Biochemist: The target is an MRG domain-containing protein from Heterosigma akashiwo.

Target sequence: MQVCIDIPQELTEHLILDWEMVTKDKKLLPLPRAPSVRKILQNYQKKERFTDFEAKDIMEKLVTCFDGLLGHVLLYRFEREQYEVNMNKEGSLPPVDIYGAEHLLRLLTALPRLVGETGAEALYVGKGGGGGEAQAAAAAAQRAAAAARYLRRLEDVVGGLARYMLEEEQKLFTKKYEAPEPEYSTEIPT

Starting minibinder: VYESDFFSDLIELEMEEKKSGGGSSGSKFKRIARRVSRFFKMFAPIFLSLLLLDDDDDEEDDD

Backbone model:
């Protein structure tokens, strides 16, 4: 099943700039970012006033997925020490409260492939399907229909988020990447 | 120090797809695409786990 999330070209330009700043220019975004990913998602949800179950669930899962995936999927190698320093502080905030629009855009770019590799049925299991896979063919059809509905809603909600981020571009994105302090490690021992 | 990494591969694929409408014939982009797909397959179980955090599976497993 193929996922299509429509990211405006203007945001793709931000993504490319971000890539060049970090990987080629060896610069980092100062953290914490303002607004944070959590704040961006909250403001988007307030603007849209979602009432349906799927949209609310998608918004909650975006937070959970950002927190869980940032360190595994969304970072360039040069950012690794910055991430480790922030995550190892006593009382550290979760990634959604530290990172901002630039890293959220990376998640949106990765989502189609993550969903494609996982499968649409995994996105939403409103009720456990029981222990047997072939036990209830009718239940499997219902789960497939619900997953398709959820996937279409996901594409709509996330596409809307991308457009929202473009509308608020001047408030959300910065071009003020900074060279790290001299003691910043440029090689991570394995 | 390598300057490219997994997300760099993803960005290069996205740029190539937009530039030529997915018509790139280069074998290097096919290799990059395979690396990206393999990487996402490695992290698919983690992604699935995150999607199921608010499921009731955890409670039944403790029996």
């Amino acid at each position: 099943m193929q996922v299509c999330i429509d990211i405006p070209q203007e945001l793709t330009e931000h993504l490319i700039l971000d890539w060049e700043m970090v990987t080629k220019d060896k610069k980092l975004l100062p953290l914490p970012r303002a607004p944070s990913v959590r704040k961006i998602l909250q403001n988007y949800q307030k603007k849209e006033r979602f009432t349906d179950f799927e949209a609310k669930d998608i918004m909650e899962k975006l937070v959970t997925c950002f927190d869980g995936l940032l360190g595994h999927v969304l970072l360039y190698r040069f950012e690794r020490e910055q991430y480790e320093v922030n995550m190892n502080k006593e009382g550290s905030l979760p990634p959604v409260d530290i990172y901002g629009a630039e890293h959220l855009l990376r998640l949106l770019t990765a989502l189609p492939r993550l969903v494609g590799e996982t499968g649409a049925e995994a996105l939403y299991v409103g009720k456990g399907g029981g222990g047997g896979e072939a036990q209830a063919a009718a239940a499997a059809a219902q789960r497939a229909a619900a997953a398709a509905r959820y996937l279409r809603r996901l594409e709509d909600v996330v596409g809307g988020l991308a457009r929202y981020m473009l509308e608020e571009e001047q408030k959300l994105f910065t071009k003020k990447y900074e060279a790290p302090e001299p003691e910043y490690s440029t090689e991570i021992p394995t | 120090v390598y300057e490219s990494d997994f997300f760099s591969d993803l960005i290069e694929l996205e740029m190539e797809e937009k530039k030529s409408g997915g018509g790139s014939s280069g074998s290097k982009f096919k290799r990059i695409a395979r690396r990206v797909s393999r990487f996402f397959k490695m992290f698919a179980p983690i992604f699935l786990s995150l999607l199921l955090l608010d499921d009731d599976d955890d409670e039944e497993d403790d029996d």

Structural biologist: Every structure and effect here comes from a computer prediction, not a measurement.

Biochemist: The first round is L10D/S37H/F40Q/L53T. The binder's Leu10 and Phe40 rest on the target's Ala110 and Arg113, Ser37 hydrogen-bonds to target Glu117, and Leu53 has no stable partner. Is binding lost?

Structural biologist: Yes, predicted binding falls sharply, with no reliable placement of the binder. Making two hydrophobic contact residues polar may be costly, but the four swaps can't be separated.

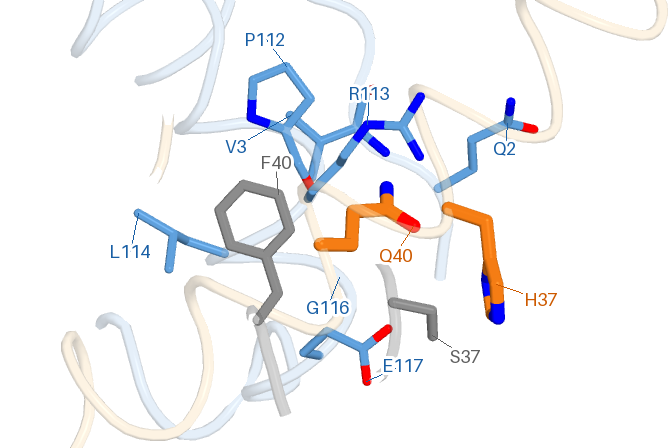
F40Q and S37H, overlaid on the earlier pose near target Arg113, Leu114 and Glu117, with old side chains gray, new ones orange and target residues blue. Dashes in these pictures mark polar contacts in a single prediction; the text follows the consensus of the predictions, so the two can differ.

Biochemist: Ile46 lies against the target's His72. How would you classify binding with I46L?

Structural biologist: Increased, in the prediction, so this becomes the baseline. Leu46 keeps His72 and adds target Leu69. Branching farther from the backbone probably improves its reach and suits the helix.

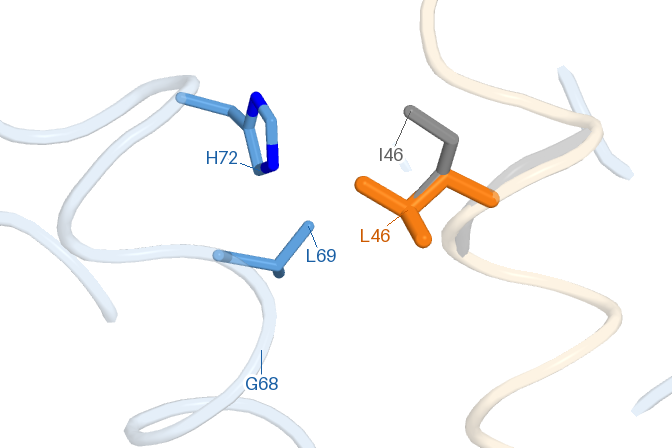
I46L beside target Gly68, Leu69 and His72.

Biochemist: Glu14 touches the target's Thr109, and Leu51 its Lys61. Does E14I/L51M push affinity up or down?

Structural biologist: Up, as modelled, and both swaps join the baseline. Ile14 only grazes the target, while Met51 adds target Cys65, Leu123 and Tyr150 and a hydrogen bond to the Lys127 backbone. Long, flexible methionine may fill that pocket better, though either swap could contribute.

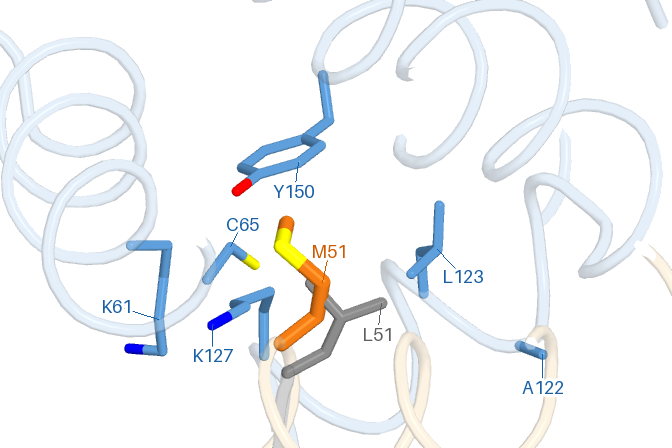
L51M among target Lys61, Cys65, Leu123, Lys127 and Tyr150.

Biochemist: Next is S8A/F29M/F40A/D62L. Ser8 hydrogen-bonds to the target's Trp19, Phe40 covers its Ala110, Arg113 and Leu114, and the other two make no lasting contact. Worth keeping?

Structural biologist: Not especially; predicted binding barely changes, so the baseline stands. Ala8 meets target Tyr76, and Ala40 meets Arg113 and Glu117. The binder's Phe6 now reaches target Val73 and Ala110, perhaps compensating for the missing ring.

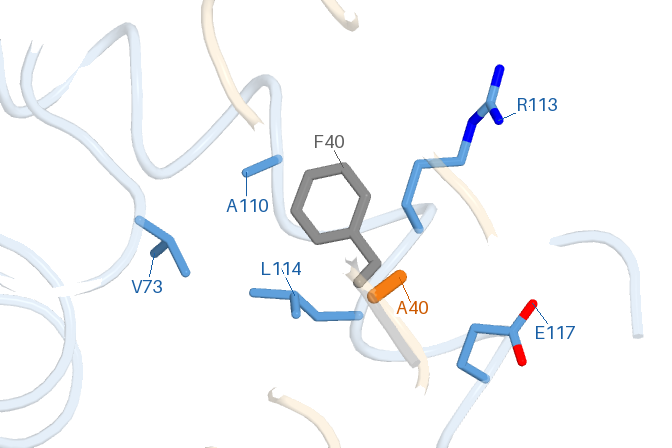
F40A near target Ala110, Arg113, Leu114 and Glu117.

Biochemist: With E3R/I11V/K41L/L48K, the old contacts on the target are Glu3 brushing Arg77, Ile11 on Leu15 and Trp19, Lys41 on Glu117, and Leu48 on Thr118, Ala122 and Leu123. Is this the better binder?

Structural biologist: No, it's predicted comparable and isn't adopted. Those contacts survive, except that Lys48 misses Leu123. Lysine's hydrocarbon stem can probably stand in for part of leucine.

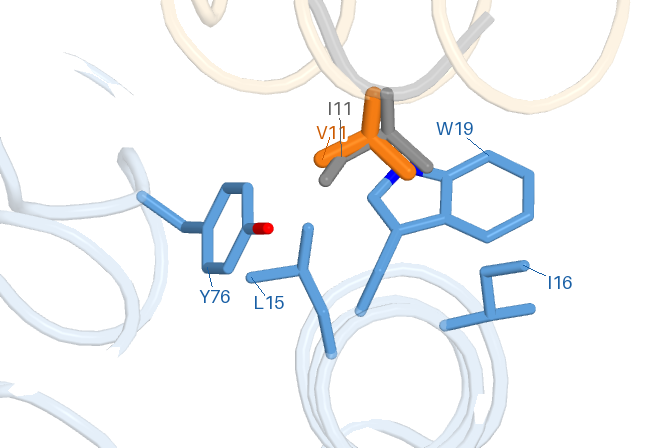
I11V beside target Leu15 and Trp19.

Biochemist: Ser37 hydrogen-bonds to the target's Glu117. Is S37V a weaker or stronger partner?

Structural biologist: Apparently neither, by the prediction, so serine stays. Valine has no hydroxyl and hardly reaches Glu117, suggesting that this bond contributes little.

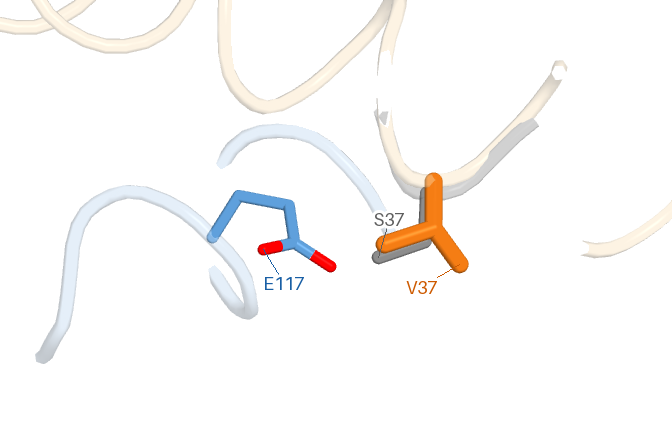
S37V beside target Glu117.

Biochemist: Now S8V/F40L/K41F/L50H. Ser8, Phe40 and Lys41 contact the target's Trp19, Leu114 and Glu117 respectively, and Leu50 sits on its Thr64, Cys65, Gly68 and Leu69. Does binding suffer?

Structural biologist: Yes, the predicted loss is large, and no dependable bound structure emerges. Polar histidine may fit poorly on Leu50's largely nonpolar patch, but the other swaps could share the blame.

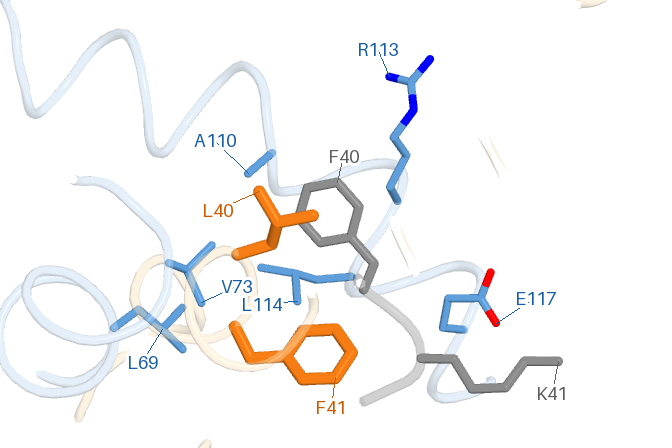
F40L and K41F, overlaid on the earlier pose near target Ala110, Arg113, Leu114 and Glu117.

Biochemist: Ile11 touches the target's Leu15 and Trp19, while Phe47 nestles among its Cys65, Leu111, Leu114, Val115, Thr118 and Leu123. Is binding increased, decreased or unchanged with I11L/F47M?

Structural biologist: Greatly decreased, as computed. Leu11 holds both partners, but Met47 keeps only Leu114, Val115 and Thr118. That pocket likely needs the ring's breadth, although Leu11 may matter too.

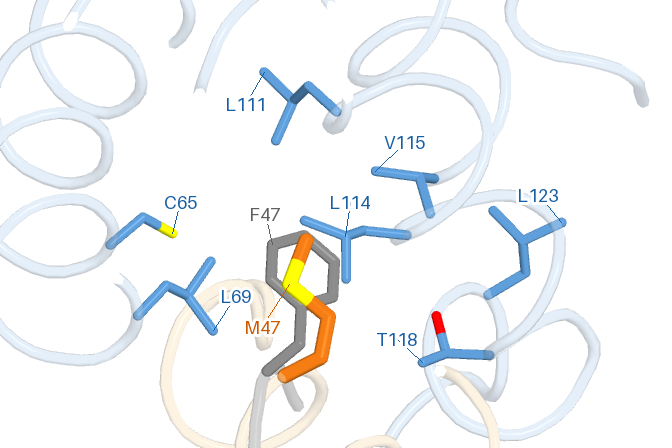
F47M among target Cys65, Leu111, Leu114, Val115, Thr118 and Leu123.

Biochemist: Glu17 forms a salt bridge with the target's Arg113, and Leu50 still covers the patch from Thr64 to Leu69. Which way does E17P/L50V move affinity?

Structural biologist: Far down, in the prediction. Pro17 loses the bridge and may distort the binder's first helix. Val50 reaches only target Thr64, presumably being too short. Either could account for the drop.

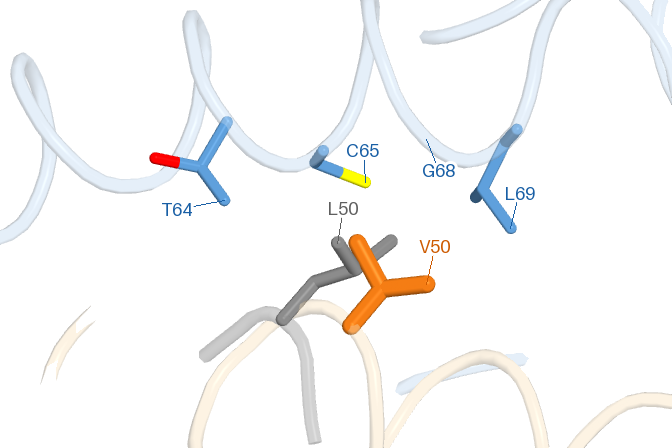
L50V beside target Thr64, Cys65, Gly68 and Leu69.

Biochemist: F47L/D54Y changes the ring in that hydrophobic pocket and a loop aspartate with no regular partner. Would you keep it?

Structural biologist: No, predicted binding declines. Tyr54 finds target Val125, but Leu47 retains just Leu114 and Val115. Hydrophobic character alone doesn't seem enough to fill the pocket.

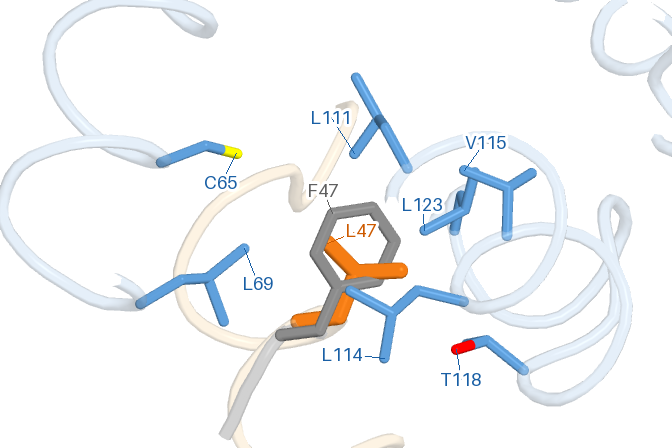
F47L among target Cys65, Leu111, Leu114, Val115 and Leu123.

Biochemist: Then E3D/K18V/F47I/L48R. Glu3 skims the target's Arg77, Lys18 touches its Thr12, Phe47 fills the pocket, and Leu48 lies on its Thr118, Ala122 and Leu123. Is this variant predicted to be better?

Structural biologist: No, predicted worse, so the baseline holds. Asp3 gains a salt bridge to target Arg77 and Arg48 bonds to the Ala122 backbone, but Val18 loses contact. Ile47 picks up target Leu69 while missing Cys65, Leu111 and Leu123, so the lost ring is again my suspect.

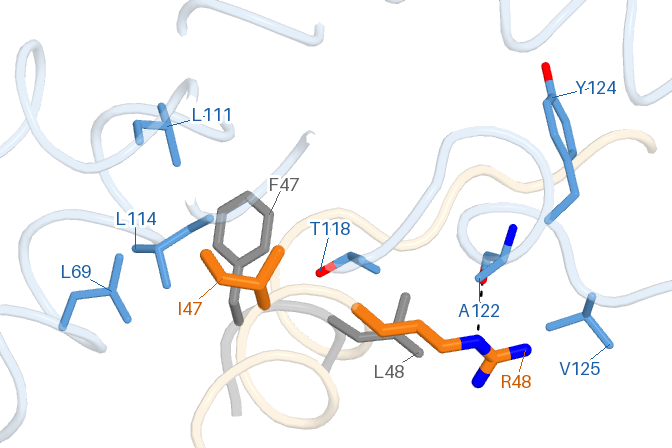
F47I and L48R near target Leu69, Leu114, Thr118 and Ala122.

Biochemist: In F7M/I11A/K18V/F40A, Phe7 starts on the target's Leu74, Tyr76 and Arg106, Ile11 on its Leu15 and Trp19, Lys18 on its Thr12, and Phe40 on its Ala110, Arg113 and Leu114. Weaker or stronger?

Structural biologist: Stronger, the prediction says, and all four enter the baseline. Met7 keeps the same partners, Ala11 keeps Trp19, Val18 meets target Ile16, and Ala40 rests on Arg113 and Glu117. The binder's Phe6 again settles on target Val73 and Ala110. Smaller side chains may let the helices seat better, but no single swap can take the credit.

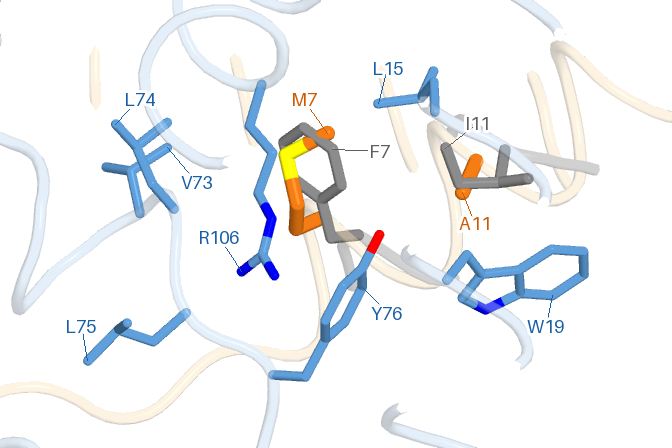
F7M and I11A near target Leu15, Trp19, Leu74, Tyr76 and Arg106.

Biochemist: Now E3N/K41R/M51L/L52F. On the target, Glu3 brushes Arg77 and Arg80, Lys41 touches Glu117, Met51 contacts Lys61, Cys65, Leu123 and Lys127, and Leu52 touches Leu123. Is binding lost?

Structural biologist: Yes, modelled binding drops steeply, despite an Arg41 salt bridge to target Glu117 and a backbone bond from Asn3 to target His72. Leu51 lacks the Leu123 and Lys127 contacts, and the binder's Phe52 and Phe47 also lose Leu123. Uncovering that leucine plausibly outweighs the polar gains.

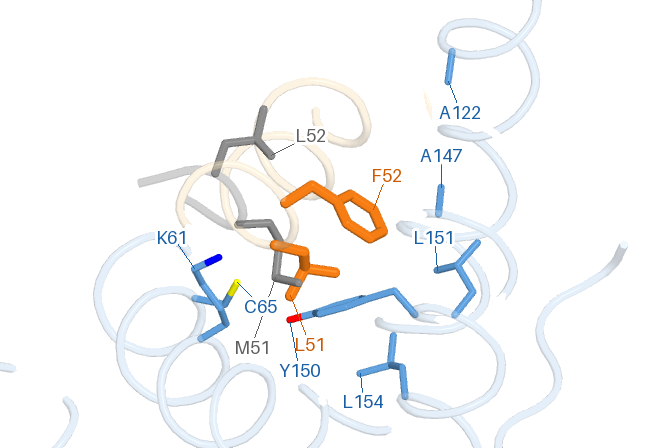
M51L and L52F near target Lys61, Cys65, Ala122 and Tyr150.

Biochemist: Ser8 hydrogen-bonds to the target's Trp19 and leans on its Tyr76. How would you classify S8A alone?

Structural biologist: Predicted binding is essentially unchanged, so serine remains. Ala8 keeps Tyr76, and the hydrogen bond appears dispensable.

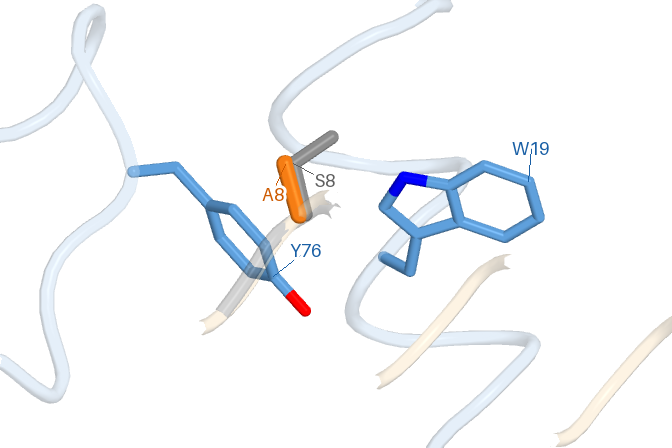
S8A beside target Trp19 and Tyr76.

Biochemist: Leu48 lies on the target's Thr118, Ala122 and Leu123. Does L48R alone send affinity up or down?

Structural biologist: Neither direction, the prediction suggests, so leucine stays. Arg48 keeps Thr118 and bonds to the Ala122 backbone, perhaps offsetting lost packing. That makes it an unlikely cause of the earlier decline with F47I.

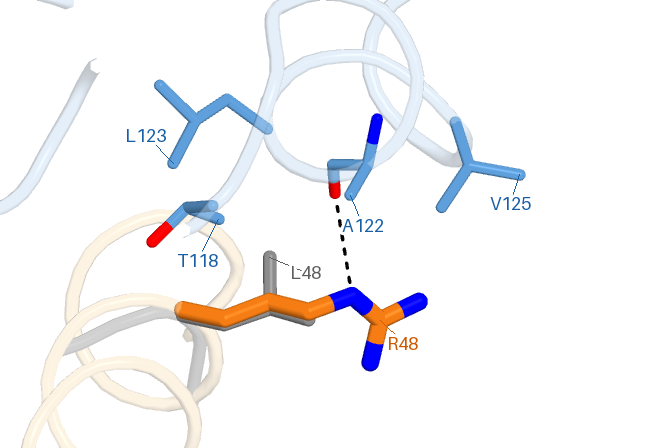
L48R near target Thr118, Ala122 and Leu123.

Biochemist: Which design is best overall?

Structural biologist: The one carrying F7M/I11A/E14I/K18V/F40A/I46L/L51M. It is predicted to bind far better than the start, with a confidently modelled interface.

Final sequence: VYESDFMSDLAELIMEEVKSGGGSSGSKFKRIARRVSRFAKMFAPLFLSLMLLDDDDDEEDDD

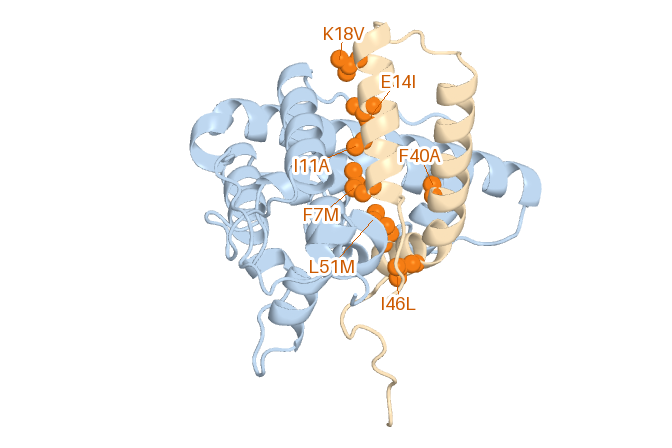
The final complex, with the target pale blue, the binder pale orange and side chains that differ from the start as orange spheres.

Biochemist: What does this target want from a binder?

Structural biologist: The predictions favor two helices with well-fitted hydrophobic faces. On the second, they favor aromatic Phe47 in the pocket lined by target Leu111, Leu114, Val115 and Leu123. Around it, Leu46 and Leu50 cover target Leu69, and long, flexible Met51 reaches target Cys65 and Leu123.

On the first helix, they favor nonpolar side chains: Phe6 and Leu10 by target Ala110, Met7 by its Leu74 and Tyr76, and Ala11 and Met15 on its Trp19. Binder positions 11 and 40 can be small, 48 tolerates a long basic residue, and the hydrogen bonds from Ser8 and Ser37 look optional.

They disfavor replacing Phe47 with an aliphatic residue, shortening Leu50 or Met51, putting polar groups at 10 or 50, and placing proline in the first helix, though each of those came with other swaps. In these models, new salt bridges don't make up for lost hydrophobic packing.